Designing a minibinder against a mycobacterial putative pterin-4-alpha-carbinolamine dehydratase

This site asks one small protein to handle several kinds of chemistry: a strand edge offering backbone hydrogen bonds, hydrophobic side chains beside it, and charged groups that are costly to bury without partners. The target is a putative pterin-4-alpha-carbinolamine dehydratase from Mycobacterium sp. Every structure and binding outcome described here is a computational prediction, not a measurement.

Target sequence: MAVLTDDQVDAALPELGGWERADGALRRSVKFPAFLDGIEAVRRVAERAEAKDHHPDIDIRWRTVTFVLVTHSEGGITEKDLQMAREIDEILDR

Starting binder: MSKLRKELIKEAYKLFDDLAKIFNAKEGNEYLFEPYEEEEEDEDGKVLVAVRELYRKEKGSFKFKSILRIYIPSYLNENQ

Co-folded model of the target and the binder:
């Protein structure tokens, strides 16, 4: 699986919901109405990530959850990261 | 520790238990749950933050990598 160039990633970003390229990774932050809403979202994302065998880094700060996607074994953003970002969008934007 | 903060930490542990069940349903994943606290600084001074962290040992690796962190600041009840 090939690491995508910055131009390739930037071209894909408009099709995603609120993801940006940051520090060599894809990042999306979401603020939920309550802490437990974020916890439930994380549970659903984790189930999907395990099913797809590709996991984001997840940071929960009170009601704000940040998802970070990068393919560490390749040292950059790959198509797996874009696919997982779409899966996360589907969970968050329902 | 405030009542709200204790309840949020309890919910974090419930999440980690659920994730361990989901992840261990698959072949040979290993997970480590680690509680700790750290000091962070914001506009109002230093704030003690409870951190609950989930690590996963990836296939073919000797090291656990952090995959989930929950930060619960002490100010959630005392400053609201």
């Amino acid at each position: 699986m090939a690491v995508l160039t910055d131009d390739q990633v930037d071209a894909a970003l408009p099709e995603l919901g609120g993801w940006e390229r940051a520090d060599g990774a894809l990042r999306r932050s979401v603020k939920f109405p309550a802490f437990l809403d974020g916890i439930e979202a994380v549970r659903r994302v984790a189930e999907r990530a395990e099913a797809k065998d590709h996991h984001p880094d997840i940071d929960i700060r009170w009601r704000t959850v940040t998802f970070v996607l990068v393919t560490h074994s390749e040292g950059g953003i790959t198509e797996k990261d874009l696919q997982m970002a779409r899966e996360i969008d589907e969970i968050l934007d329902r | 520790m405030s009542k709200l903060r204790k309840e949020l930490i309890k919910e974090a542990y419930k999440l980690f238990d659920d994730l361990a069940k989901i992840f261990n349903a698959k072949e040979g994943n290993e997970y480590l749950f680690e509680p700790y606290e750290e000091e962070e600084e914001d506009e109002d001074g230093k704030v003690l933050v409870a951190v609950r962290e989930l690590y996963r040992k990836e296939k073919g690796s000797f090291k656990f990598k952090s995959i989930l962190r929950i930060y619960i600041p002490s100010y959630l009840n005392e400053n609201q």

The 80-residue binder lays its first helix across the target's helical surface and pairs its third strand with target Ile58 and Ile60. Each step modifies the best design so far. All substitutions are in the binder, and target residues are labelled as such.

Step 1. Changing leucine 4 to isoleucine, aspartate 18 to glutamate and isoleucine 70 to phenylalanine leaves predicted affinity about level. Glu18 keeps the salt bridge to target Arg43, while Phe70 exchanges target Phe35 for Val42 and Ile58. The binder shifts, gaining contacts with target Trp62 but losing a backbone hydrogen bond to target Ile58, so the effects may cancel. The starting design stays.

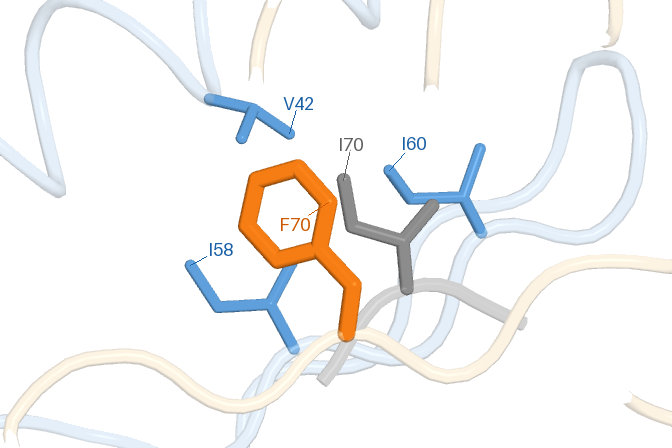
Isoleucine 70 to phenylalanine near target Val42, Ile58 and Ile60, with the old side chain gray, the new one orange and target residues blue. Here and below, any dashes link polar atoms that lie close in one sampled model; the description keeps to bonds found in a majority of the models.

Step 2. With glutamate 7 to lysine, phenylalanine 23 to tyrosine and lysine 26 to asparagine, predicted affinity falls. Phe23 and Lys26 both rest against target Glu50, whereas their replacements hydrogen-bond to the target's Pro56 backbone and His55, respectively. Those bonds may not repay the lost packing, which includes that of Leu8 and Leu19. Lys7 makes no lasting contact.

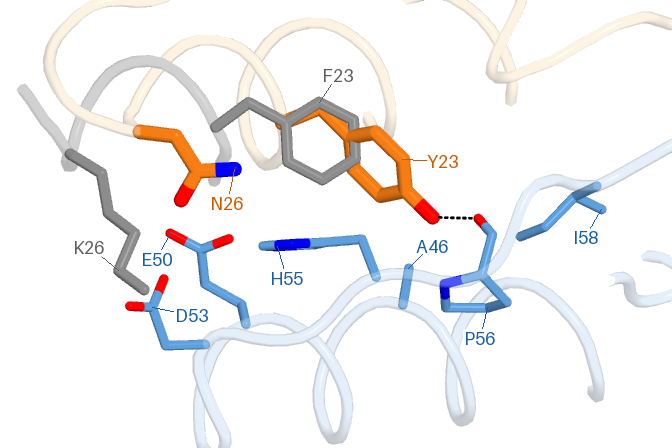
Phenylalanine 23 to tyrosine and lysine 26 to asparagine, near target Glu50, His55 and Pro56.

Step 3. The substitutions are leucine 8 to lysine, lysine 26 to histidine and arginine 56 to leucine. Predicted affinity falls sharply, and no reliable binding arrangement emerges. Leu8 ordinarily sits against target Phe35 and Trp62, so a charge in that hydrophobic spot is a plausible cause, though it is not tested alone.

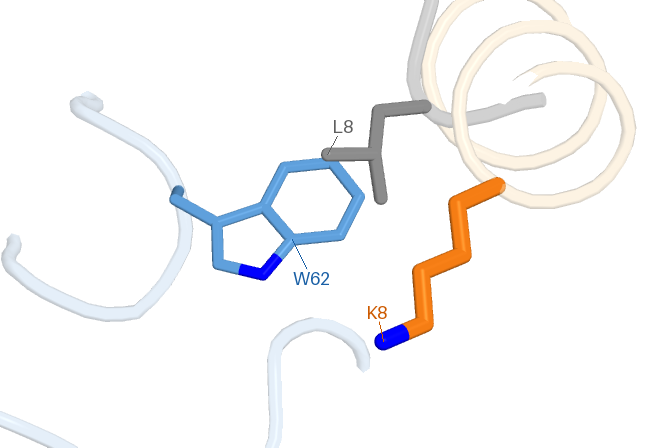
Leucine 8 to lysine, with target Trp62.

Step 4. Phenylalanine 23 to tyrosine and lysine 26 to asparagine now accompany asparagine 29 to lysine, and predicted affinity falls. Tyr23 and Asn26 again leave target Glu50 for the region around target His55, while Lys29 finds no steady partner. Leu8 also loses target Phe35, and Leu68 loses target Ile58, suggesting poorer hydrophobic packing.

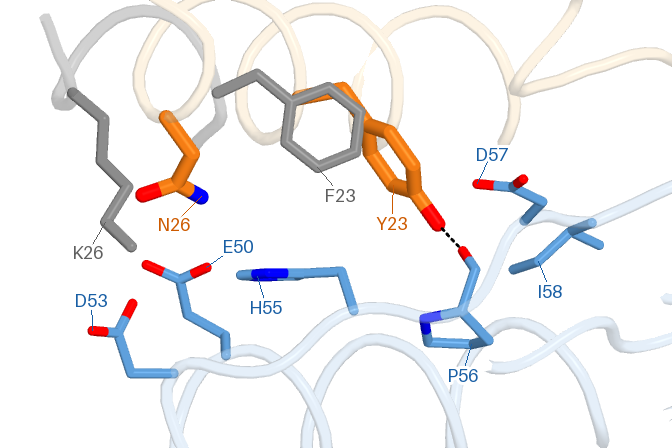
Phenylalanine 23 to tyrosine and lysine 26 to asparagine, with target Glu50, Asp53, His55 and Pro56.

Step 5. After leucine 8 to methionine, glycine 28 to glutamate, isoleucine 67 to valine and proline 73 to glycine, predicted affinity probably falls. Val67 preserves the strand pairing, but Met8 keeps only target Phe35, losing target Trp62. Replacing a proline with flexible glycine could also loosen the end of the third strand.

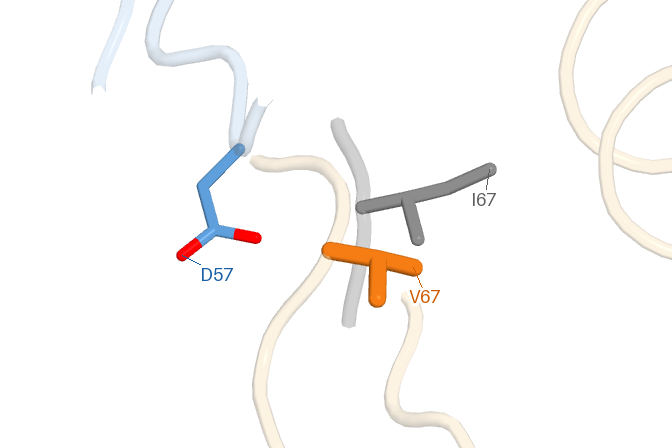
Isoleucine 67 to valine beside target Asp57.

Step 6. This step combines alanine 20 to lysine, lysine 26 to asparagine and lysine 59 to asparagine. Predicted affinity rises greatly, and all three carry forward. In the loop after the helix, Asn26 replaces packing against target Glu50 with a hydrogen bond, and Tyr31 now bonds to that glutamate too. Supplying the carboxylate with donors may explain the gain. However, Asn26 also appears in steps 2 and 4, and Lys20 and Asn59 could help indirectly despite having no steady target contact.

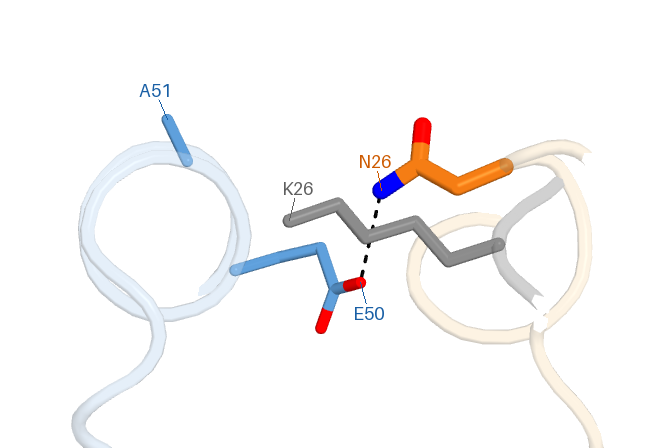
Lysine 26 to asparagine near target Glu50 and Ala51.

Step 7. Serine 66 to alanine, tyrosine 71 to alanine and tyrosine 75 to methionine leave predicted affinity essentially unchanged, and are not kept. Ala66 still touches target His55. Ala71 gives up the hydrogen bond to target Arg61 but retains its backbone bond to target Ile60. A restored salt bridge from binder Glu40 to target Arg61 may compensate.

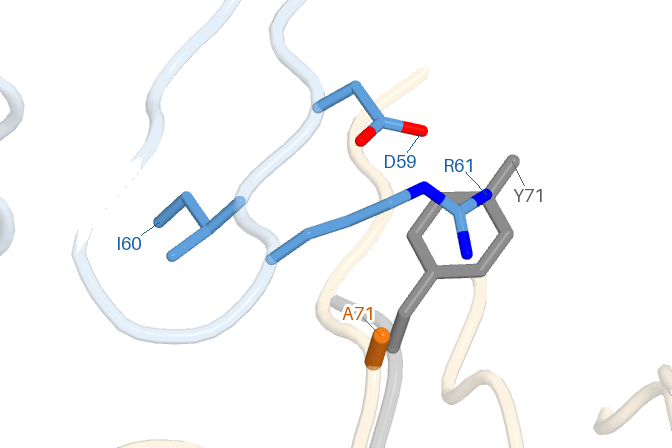
Tyrosine 71 to alanine beside target Asp59, Ile60 and Arg61.

Step 8. With leucine 8 to glutamine, phenylalanine 23 to tyrosine and isoleucine 67 to valine, predicted affinity holds steady, so the step 6 design remains. Tyr23 reproduces phenylalanine's contacts with target Ala46, Glu50 and His55, and Val67 maintains the strand pairing. Gln8 loses target Trp62, perhaps offset by new packing from binder Met1, Leu4 and Ala12.

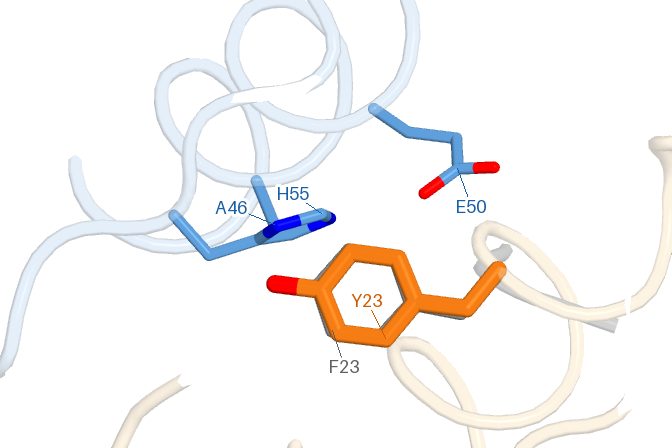
Phenylalanine 23 to tyrosine among target Ala46, Glu50 and His55.

Step 9. Next come phenylalanine 23 to valine, leucine 68 to phenylalanine and proline 73 to tryptophan. Predicted affinity falls steeply, and the binder cannot be placed with confidence. Valine may underfill the space beside target Ala46 and His55, while phenylalanine may crowd Leu68's place against target Ile58 and Ile60. Both explanations rest on the old contacts alone.

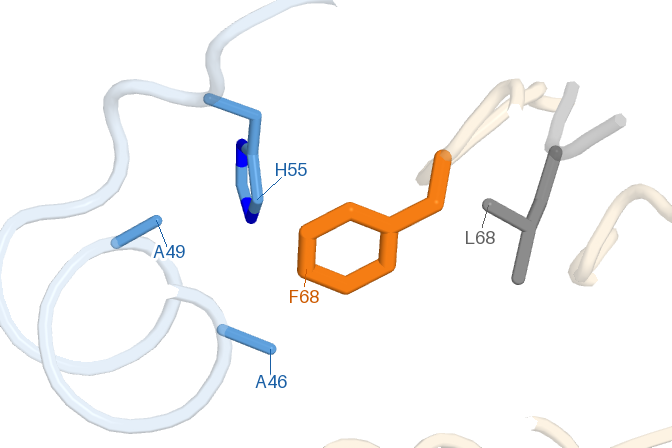
Leucine 68 to phenylalanine, with target Ala46, Ala49 and His55.

Step 10. Changing arginine 69 to histidine, tyrosine 71 to threonine and tyrosine 75 to isoleucine brings a large fall in predicted affinity. Backbone pairing survives, and Thr71 still hydrogen-bonds to target Arg61. The shorter, mostly neutral His69, however, only touches target Asp59, where arginine forms a salt bridge. That loss may contribute, along with Phe23 and Asn29 disengaging from target Glu50.

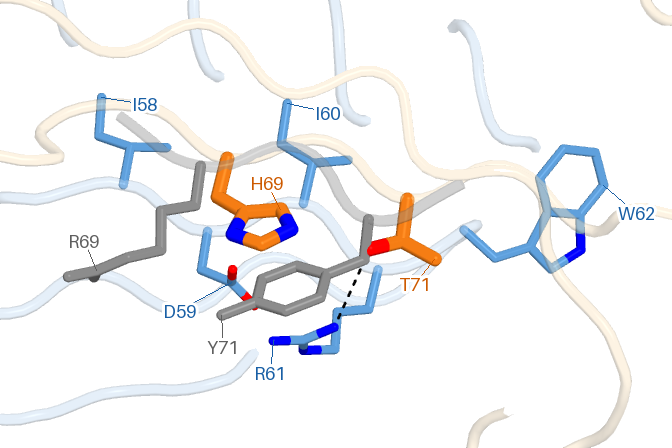
Arginine 69 to histidine and tyrosine 71 to threonine, along target Ile58 through Trp62.

Step 11. With aspartate 18 to glutamate, phenylalanine 62 to tyrosine and phenylalanine 64 to leucine, predicted affinity falls. Glu18 retains target Arg43, Leu64 retains target His72, and Tyr62 has no steady partner, so the direct contacts explain little. Elsewhere, Leu19 parts from target Ala46 and Ser66 from target His55, possibly reflecting a looser fit.

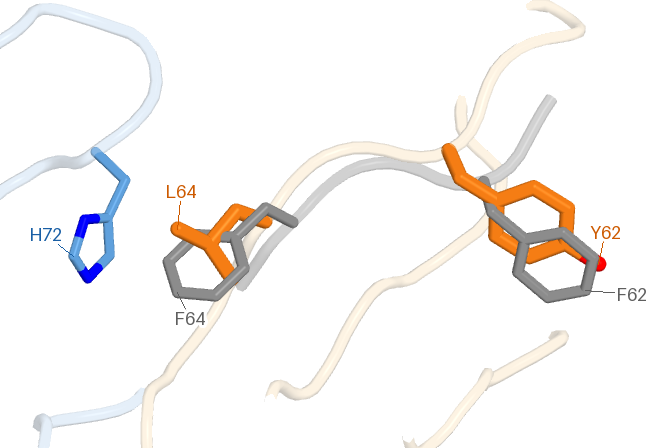
Phenylalanine 62 to tyrosine and phenylalanine 64 to leucine, with target His72.

Step 12. This step makes leucine 15 to phenylalanine, asparagine 26 to tyrosine and arginine 69 to tyrosine substitutions. Predicted affinity falls heavily, leaving no trustworthy model of the complex. Bulky rings replace a leucine fitted against target Ile39 and Val42, a donor to target Glu50 and the charged partner of target Asp59. Any of these could be responsible.

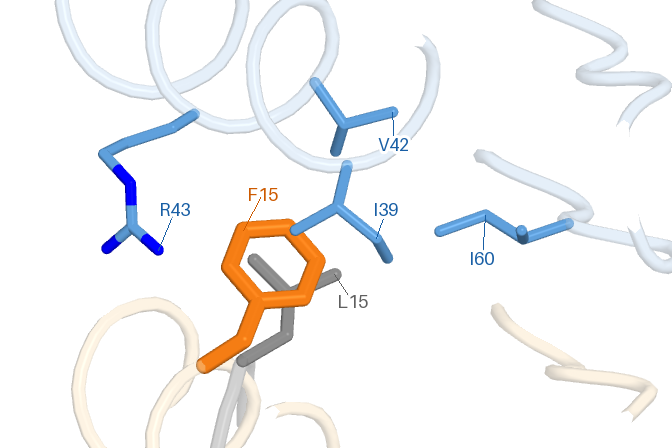
Leucine 15 to phenylalanine, with target Ile39, Val42, Arg43 and Ile60.

Step 13. After leucine 8 to methionine, isoleucine 67 to valine and glutamate 78 to aspartate, predicted affinity rises slightly, making this the best design so far. Flexible, hydrophobic Met8 reaches both target Phe35 and Trp62, unlike in step 5. Val67 keeps the backbone bonds, Asp78 makes no steady contact, and Leu15 regains target Arg43. A subtly better helix fit is one possible explanation.

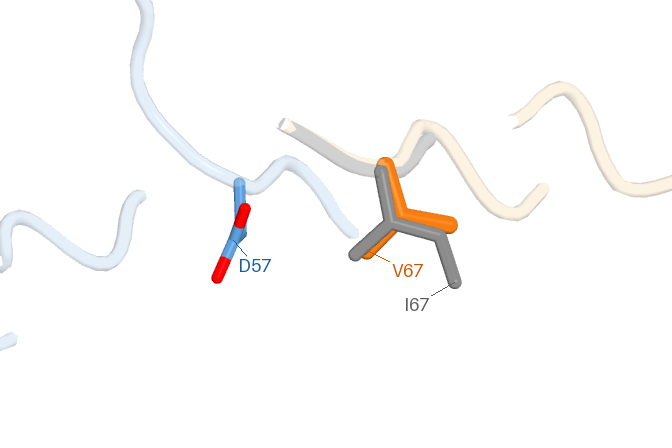
Isoleucine 67 to valine next to target Asp57.

Step 14. The substitutions are phenylalanine 23 to tyrosine, asparagine 29 to lysine, arginine 52 to glutamine and lysine 65 to valine. Predicted affinity rises a little, and all four are kept. Lys29 trades a hydrogen bond to target Glu50 for salt bridges with target Glu50 and Asp53. Tyr23 preserves the ring's contacts, Val65 settles against target His55, and Gln52 has no steady partner. The charge pairing may help, but it depends on context, since Lys29 forms none in step 4.

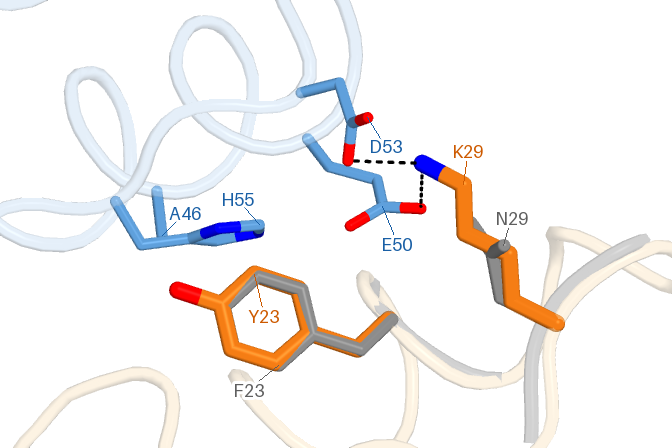
Phenylalanine 23 to tyrosine and asparagine 29 to lysine, near target Ala46, Glu50, Asp53 and His55.

Step 15. With asparagine 26 to glutamate, lysine 29 to asparagine and asparagine 59 to lysine, predicted affinity hardly moves, and the step 14 design stays. Glu26 puts a negative charge near target Glu50, and Asn29 offers a hydrogen bond in place of salt bridges. Both look unfavorable, so the contacts do not explain this tolerance.

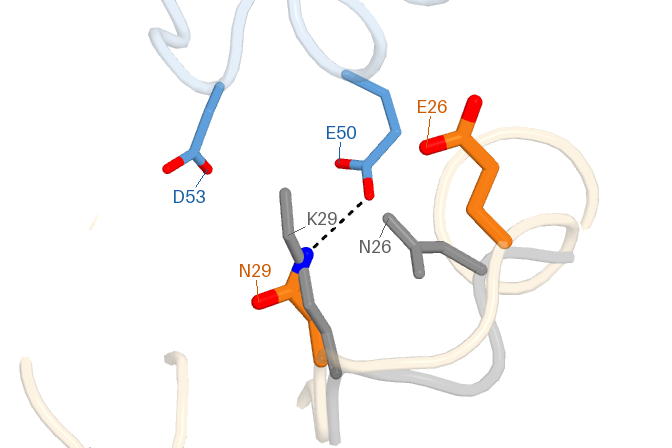
Asparagine 26 to glutamate and lysine 29 to asparagine, near target Glu50 and Asp53.

Step 16. Methionine 8 to isoleucine, leucine 15 to phenylalanine, aspartate 18 to glutamate and valine 67 to threonine come together, and predicted affinity falls. The substituted helix positions keep their partners, but Leu19 and Tyr23 both lose target Ala46, as though the larger Phe15 props the helix away. Thr67 keeps its backbone bonds while losing packing against target Asp57.

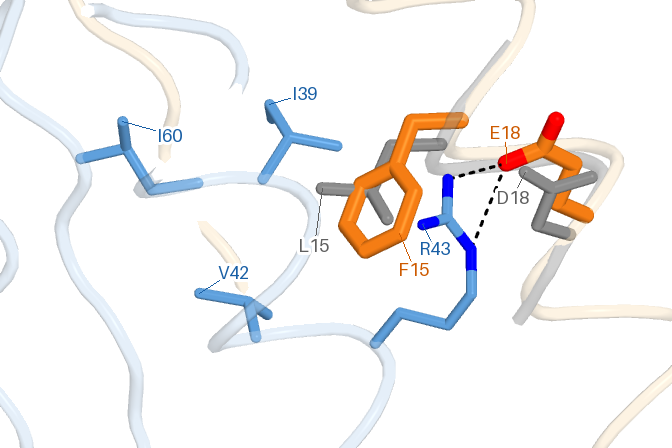
Leucine 15 to phenylalanine and aspartate 18 to glutamate, near target Ile39, Val42 and Arg43.

Step 17. With serine 66 to histidine, valine 67 to lysine and glutamine 80 to leucine, predicted affinity falls slightly. His66 adds a hydrogen bond to the backbone of target Pro56, and Leu80 reaches target Phe35 and Trp62. These gains may be outweighed by Lys67 losing packing against target Asp57 and Asp18 losing its salt bridge to target Arg43.

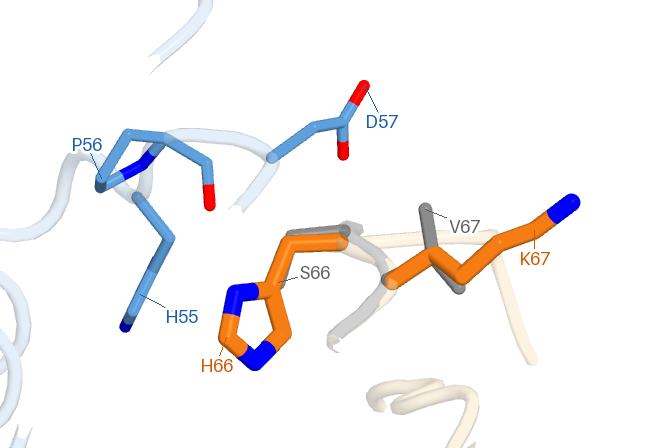
Serine 66 to histidine and valine 67 to lysine, beside target His55, Pro56 and Asp57.

The best design overall comes from step 14 and carries the substitutions of steps 6, 13 and 14. Its interface is confidently modelled, and its predicted affinity is far above the starting binder's.

Final binder: MSKLRKEMIKEAYKLFDDLKKIYNANEGKEYLFEPYEEEEEDEDGKVLVAVQELYRKENGSFKFVSVLRIYIPSYLNDNQ

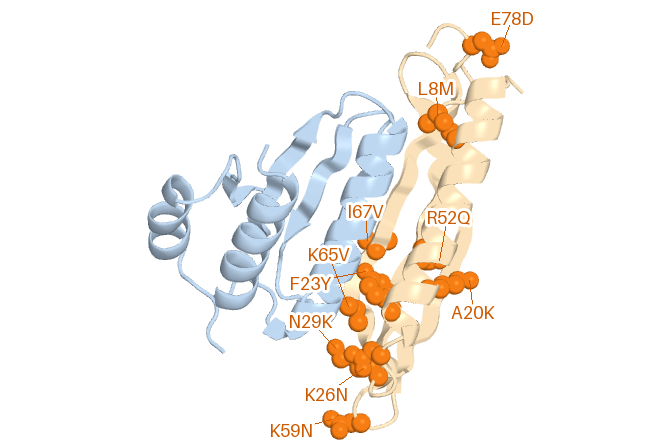
The final complex, with the target pale blue, the binder pale orange and side chains that differ from the start as orange spheres.

The predictions favor a binder that pairs with the target's strand and covers the neighboring hydrophobic surface with a helix. Binder positions 67, 69 and 71 supply backbone bonds to target Ile58 and Ile60, with Leu68 and Ile70 providing packing. Position 71 can accept alanine, whereas both sets that replace Arg69 fare much worse, although its salt bridge is not evident in the final model.

Along the helix, the favored pattern is methionine or leucine at 8 for target Phe35 and Trp62, leucines at 15 and 19, aspartate at 18 for target Arg43, and phenylalanine or tyrosine at 23. The target's acidic Glu50 and Asp53 patch is met by donors and positive charges from binder Asn26, Lys29, Tyr31 and Arg56, with some latitude at 26 and 29.

The predictions argue against lysine at 8, a small side chain at 23, and bulky rings at 15, 26 or 68. Because every step changes several residues, each of these preferences remains an inference.